A leucine on a loop marks one edge of the site on this target, a bacterial DUF2203 family protein. The site also takes in a helix with a hydrophobic face and a strand whose backbone offers hydrogen bonds. All structures and binding effects described here came from computer prediction rather than laboratory measurement.

The target sequence: MYRFNKHFTLQQARDLLPLIKKNFLEIQRIHRKLEAVGFDVLKGKYKPGFHPDTLEPYPRLYHRFIHLMRQLLDKGIQIKSLQQGVFDFPAIRDNGDEVFLCWQSDEPDILFWHELEDGFQGRRSVDVF

The starting design, a 63-residue minibinder with three helices: SEEEFEEMVRFIRIFVIVQAILNGARFSSSDSEEEEEEALELFAELDPEEKELAESLLRSYAN

The predicted pose of the binder on its target:
Amino acid sequence: MYRFNKHFTLQQARDLLPLIKKNFLEIQRIHRKLEAVGFDVLKGKYKPGFHPDTLEPYPRLYHRFIHLMRQLLDKGIQIKSLQQGVFDFPAIRDNGDEVFLCWQSDEPDILFWHELEDGFQGRRSVDVF
Amino acid sequence: SEEEFEEMVRFIRIFVIVQAILNGARFSSSDSEEEEEEALELFAELDPEEKELAESLLRSYAN
Repeated sequence: MYRFNKHFTLQQARDLLPLIKKNFLEIQRIHRKLEAVGFDVLKGKYKPGFHPDTLEPYPRLYHRFIHLMRQLLDKGIQIKSLQQGVFDFPAIRDNGDEVFLCWQSDEPDILFWHELEDGFQGRRSVDVF
Repeated sequence: SEEEFEEMVRFIRIFVIVQAILNGARFSSSDSEEEEEEALELFAELDPEEKELAESLLRSYAN
């Protein structure tokens, strides 16, 4: 029937924005620092020649990165782009259609939604949600 | 536990690989093409269980 088990009302999604904004800023900061010390986030390990003299396989910042990501994903938030800061929230329209509420990090609030198949480019105002 | 953390790491790695495949060239700087290429190579090397998860995420995040 529906693609997702968890759905957000507009207000529930908006109530999460402070958490998302905080986590996203920290994730960006951590990503830059991990890159600077030669830790490859895609592989989850240090690049050759960059592993420090320690038995720890991961920097503390990587533990923090994992935690921040899990906080969002466990709530049912879809992180569509870490680079562009795009976050989608499964939701049900008044007409019963399953869609995504959508927020891009430069936007002051959740103001748009789109069909599951349309993606970011197909965003429409929450005035017609 | 350390086992729980390693499982979270495994999931997040696969998630990041999927993100790089889906969003790399469309929205990133010059480094995105290199990251997408690496992500496709890593995807091809995933074990069957990891590939199943990655394919599920690709479908879930395609749009």

The binder's first helix made most of the contacts. A script chose the edits, and each mutant was built from and compared with the current lead, initially the starting design.

Predicted binding with Val16Ala worsened. Valine, in the first helix, had rested against the target's Leu42, and alanine still did. The smaller side chain probably buried less hydrophobic surface.

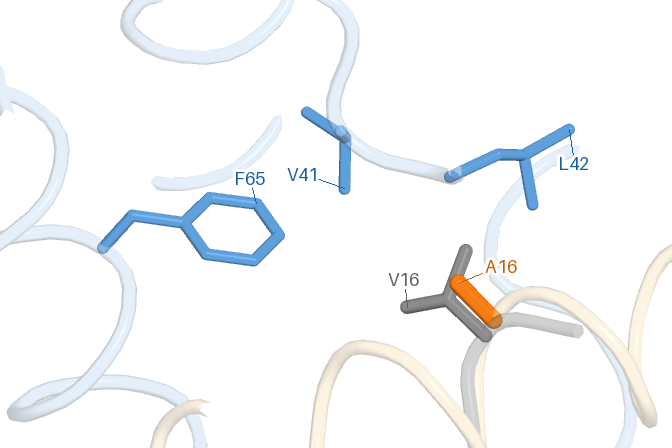
Val16Ala near target Val41, Leu42 and Phe65, with the old side chain gray, the new one orange and target residues blue. The close-ups each come from a single predicted structure, whose polar contacts are dashed; some don't hold up in repeat predictions, and the text doesn't count them.

Against the current lead, Phe5His + Tyr61Val was predicted to make a poorer binder. Phe5 had touched target Tyr58, His63 and Ile66, whereas histidine only grazed His63. In the third helix, Tyr61 had lain across target Gln78, Ile79 and Lys80, whereas valine reached just Lys80. Either loss could have been responsible.

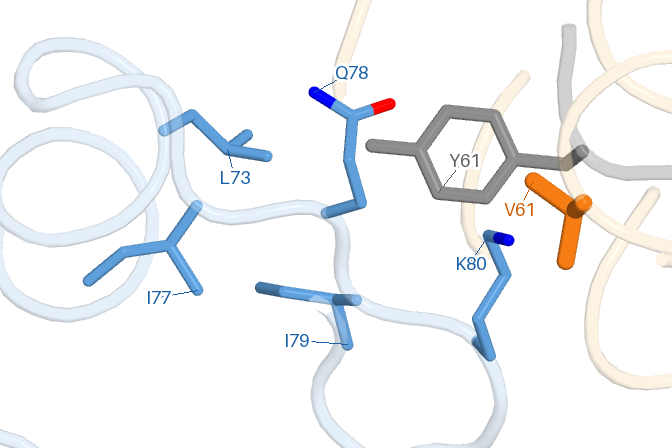
Tyr61Val near target Gln78, Ile79 and Lys80.

The Val16Tyr + Tyr61Met change hurt modelled binding. Tyr16 added target Val41, Phe65 and Leu82 to the Leu42 contact, but binder Ile12 lost Phe65, and Met61 only brushed the strand. Those losses may have outweighed the new packing.

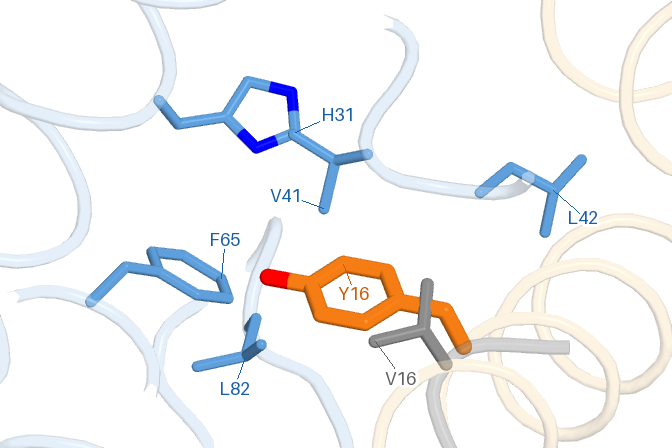
Val16Tyr near target Val41, Leu42, Phe65 and Leu82.

Per the model, Tyr61Asp + Asn63His probably lowered affinity. Asp61 formed a salt bridge with target Lys80 but left Gln78 and Ile79. At the binder's tail, His63 traded a hydrogen bond to target Lys80 for one to the Glu117 backbone. The new polar contacts apparently did not repay what was lost.

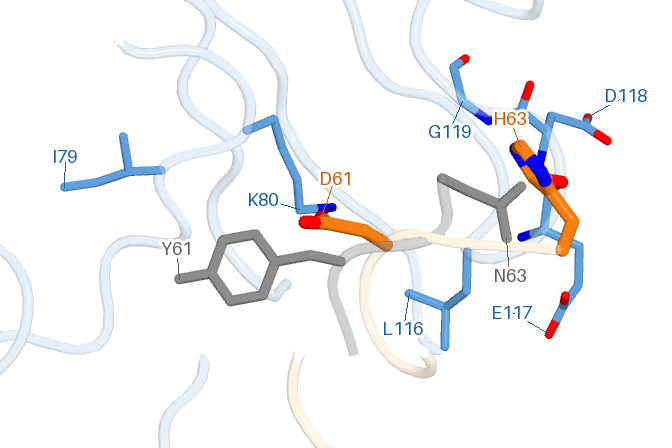
Tyr61Asp + Asn63His near target Lys80 and Glu117, with the old binder laid onto the new pose.

Computed binding with Tyr61Asp + Asn63Tyr worsened sharply. The same salt bridge formed, but Tyr63 hardly reached target Leu116 and Glu117, and binder Gln19 lost its hydrogen bond to the strand. Alongside Asp61, tyrosine seemed to suit the tail less than histidine had.

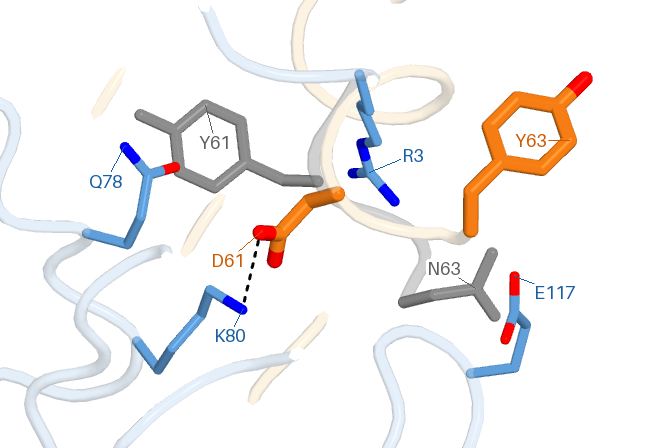
Tyr61Asp + Asn63Tyr near target Gln78, Lys80 and Glu117, with the old binder laid onto the new pose.

Val9Ile + Arg13Trp was predicted to make a better binder, and became the current lead. In the first helix, Trp13 kept arginine's packing against target Lys43 and added hydrogen bonds to the backbone of Leu42 and Lys43. Tryptophan pairs a broad ring with a hydrogen bond donor, a plausible match for that loop. Ile9 retained target Tyr58 and Ile66 but not Tyr62.

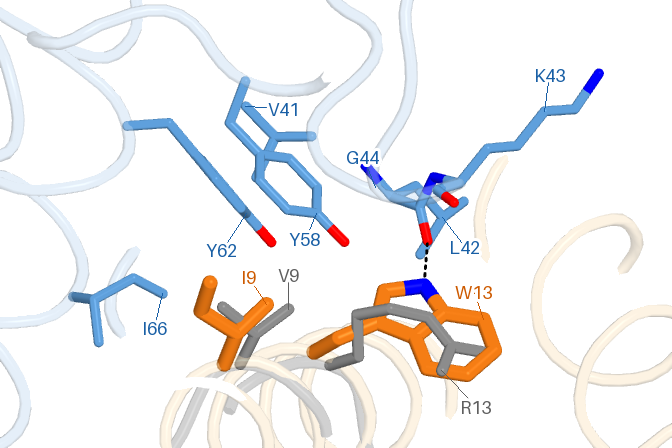
Val9Ile + Arg13Trp near target Leu42, Lys43, Tyr58 and Ile66.

The Trp13Arg change hurt predicted binding. Arginine still lay against target Lys43 and bonded to its backbone, but the bond to Leu42 disappeared. Because Ile9 stayed in place, this reversal showed that tryptophan itself contributed to the modelled gain.

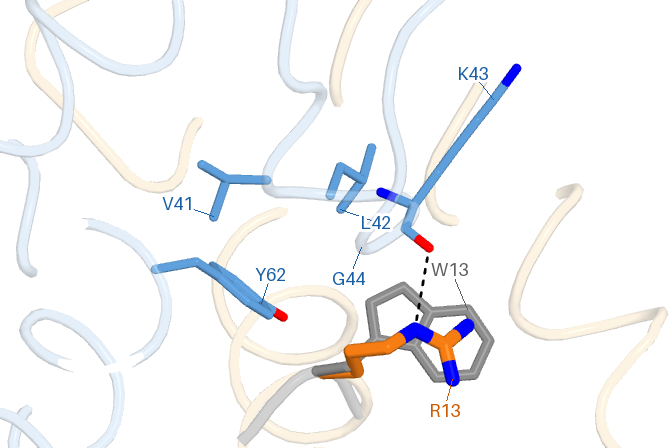
Trp13Arg near target Leu42, Lys43 and Gly44.

Per the model, Val16Ile + Asn63His probably lowered affinity a great deal. Ile16 gained target Val41, and His63 gained hydrogen bonds to target Lys80 and Glu117, while binder Ile12 lost Phe65. These contacts did not explain so large a drop.

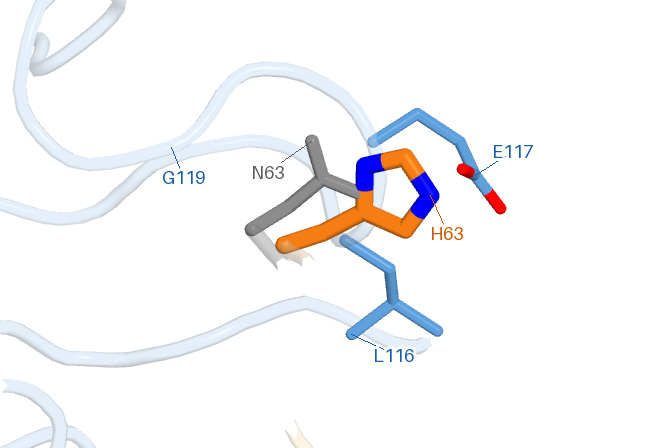
Asn63His near target Leu116, Glu117 and Gly119.

Predicted binding with Phe5Glu improved, and the edit was carried forward. In the current lead, Phe5 had touched only target His63. Glutamate kept that contact and added a hydrogen bond, suggesting that a good acceptor suited this end of the first helix.

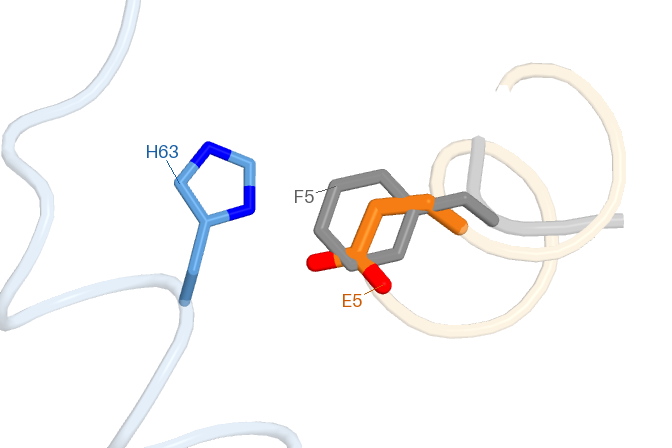
Phe5Glu beside target His63.

Against the current lead, Asn23Asp + Ser60Pro was predicted to make a far poorer binder, one that could not be placed reliably on the target. Asn23 had hydrogen-bonded to target Ser81, and the Ser60 backbone to target Arg3. Aspartate lacks asparagine's donor group and proline disrupts helices, so either edit might have done the damage.

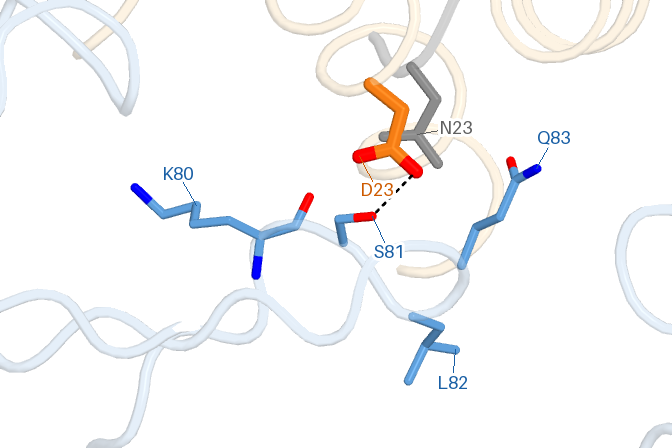
Asn23Asp near target Lys80, Ser81, Leu82 and Gln83.

The Ile12Tyr + Tyr61Gln change badly hurt modelled binding. Ile12 had nestled against Phe65, Ile66 and Met69 on the target helix. Tyrosine left Phe65 and reached Arg70 and Leu73, while binder Phe15 and Val16 lost packing on that helix, perhaps displaced by the ring. Gln61 exchanged broad strand packing for a hydrogen bond to the backbone of target Ile79.

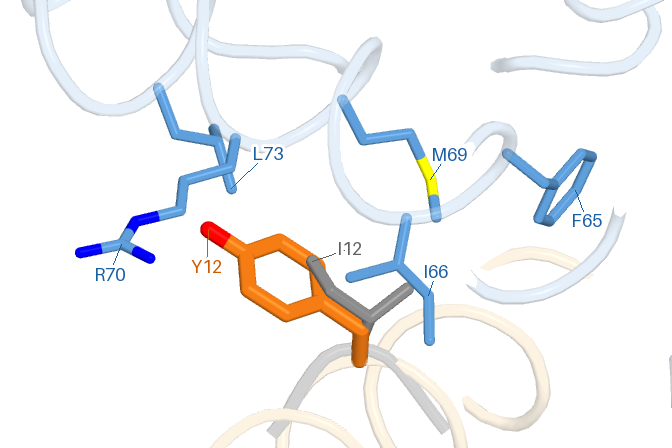
Ile12Tyr near target Phe65, Ile66, Met69, Arg70 and Leu73.

Per the model, Phe27Tyr probably left affinity about the same, and it was not kept. This binder loop residue stayed against target Gln84 but lost Ser81, and the added hydroxyl found no hydrogen bond across the interface.

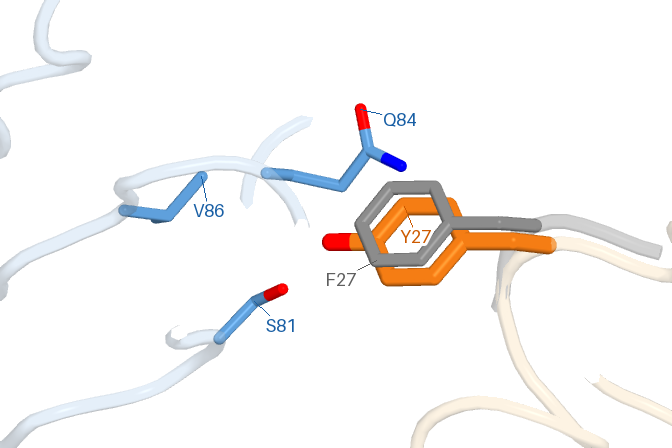
Phe27Tyr near target Ser81, Gln84 and Val86.

Computed binding with Ile12Glu + Asn23Arg worsened greatly, leaving no trustworthy arrangement of the complex. Placing a charge where Ile12 had met the target's hydrophobic helix was probably costly, although a long arginine in place of Asn23, the partner of target Ser81, may also have mattered.

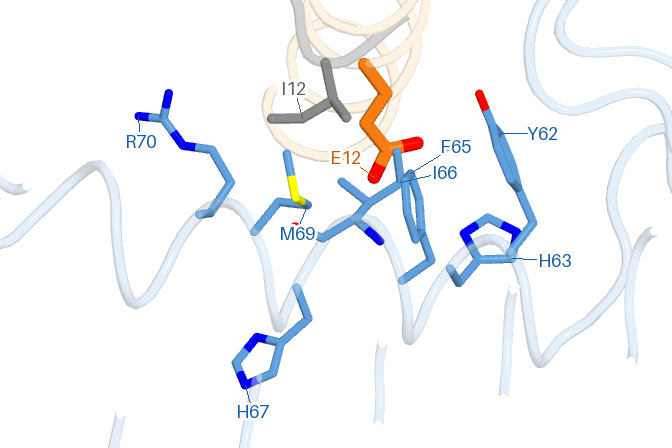
Ile12Glu near target Phe65, Ile66 and Met69, with the mutant laid onto the earlier design's pose.

Phe11Trp was predicted to leave binding essentially unchanged, so the current lead stood. Phe11 had skimmed target Arg70 and Leu73. Tryptophan settled onto Leu73, but binder Phe15 lost that contact, so the exchange may have cancelled out.

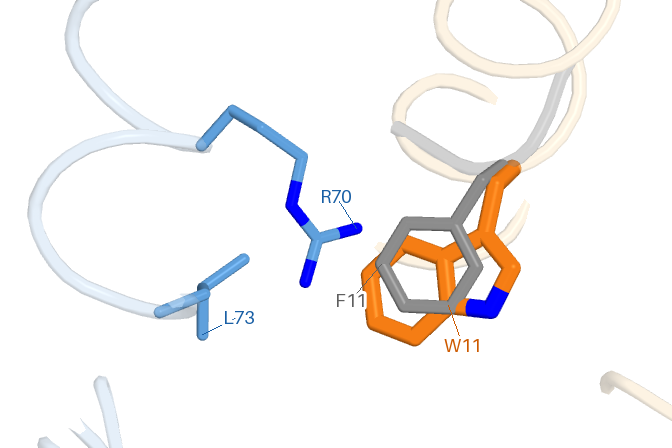
Phe11Trp near target Arg70 and Leu73.

The Met8Asp + Glu38Asn change was roughly neutral for modelled binding and was not retained. Asp8 gained a salt bridge with target Arg70. In the second helix, Asn38 removed a negative charge near target Asp40, but gave up a salt bridge with target Lys43 and most of its contact with target Leu42. Gains and losses plausibly balanced.

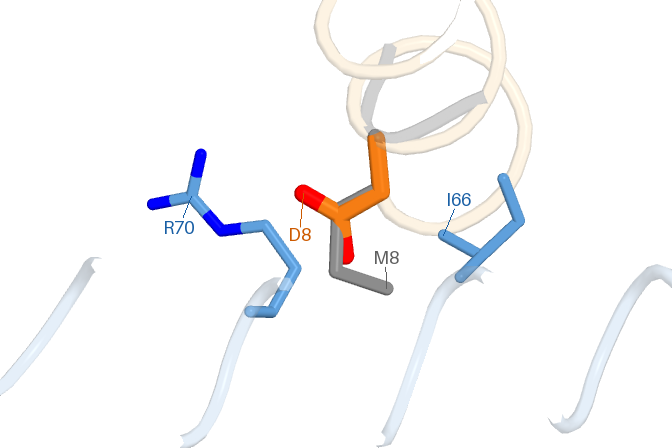
Met8Asp near target Ile66 and Arg70.

Per the model, Phe15Trp + Ala20Ile probably cut affinity steeply. Trp15 held target Leu73 and Ile79 but lost Met69, while Ile20 pressed on target Leu42, which alanine had scarcely reached. The binder shifted, and its Ile12, Trp13 and Val16 all lost contacts, despite gains at its Arg26 and Phe27. The combined bulk likely exceeded the space under the first helix.

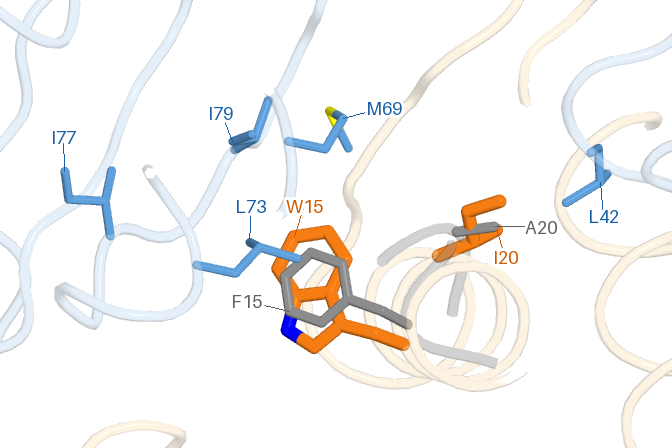
Phe15Trp + Ala20Ile near target Leu42, Met69, Leu73 and Ile79, with the old binder laid onto the new pose.

Predicted binding with Met8Leu + Gln19Asn improved, making this mutant the current lead. Met8 had touched only target Arg70, whereas leucine also reached Ile66 and His67. Asn19 kept glutamine's hydrogen bonds to the backbone of target Ile79, Lys80 and Leu82, and added packing against Ser81 and Leu82. The shorter amide may have allowed a closer fit, but neither edit was tested alone.

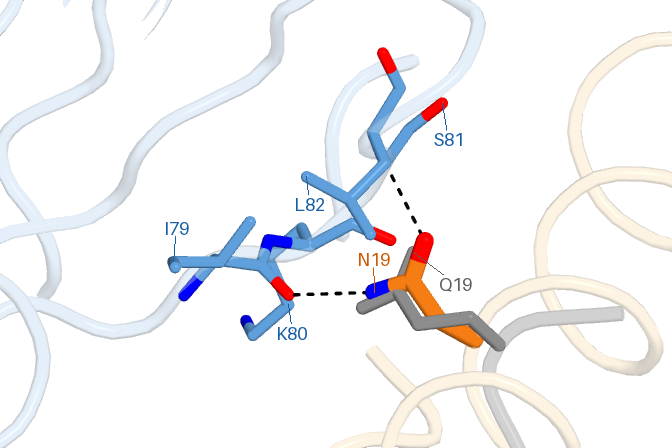
Gln19Asn near target Ile79, Lys80, Ser81 and Leu82.

That mutant was the best design overall, carrying Phe5Glu + Met8Leu + Val9Ile + Arg13Trp + Gln19Asn. It was predicted to bind far better than the start, with a confidently modelled interface.

The final sequence: SEEEEEELIRFIWIFVIVNAILNGARFSSSDSEEEEEEALELFAELDPEEKELAESLLRSYAN

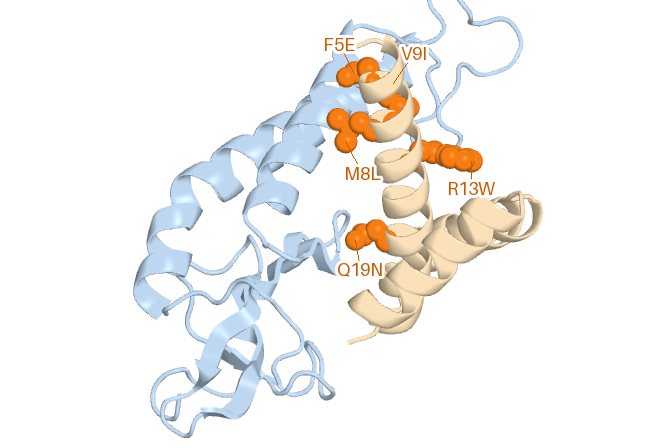
The final complex, with the target pale blue, the binder pale orange and side chains that differ from the start as orange spheres.

For this target, the predictions favored a first helix with a closely fitted hydrophobic face: binder Leu8, Ile9, Ile12, Phe15 and Val16 against the target helix around Phe65, Ile66 and Met69. Around that face they favored hydrogen bonds, from glutamate at position 5 to target His63 and His67, from tryptophan at 13 to the backbone of the target's Leu42 loop, and from small amides at 19 and 23 to the target stretch between Ile79 and Gln83. They also favored keeping binder Tyr61 across the strand, since every mutant that replaced it fared worse, though always with a second edit present.

The predictions argued against shrinking binder Val16 and, on the less direct evidence of paired edits, against extra bulk at binder positions 12, 15, 16 and 20, charge at 12 or 23, proline at 60 and aromatic rings at 63. Mutants with new salt bridges brought no net predicted gain, and added contacts were no guarantee of one, particularly when neighboring residues lost their own packing.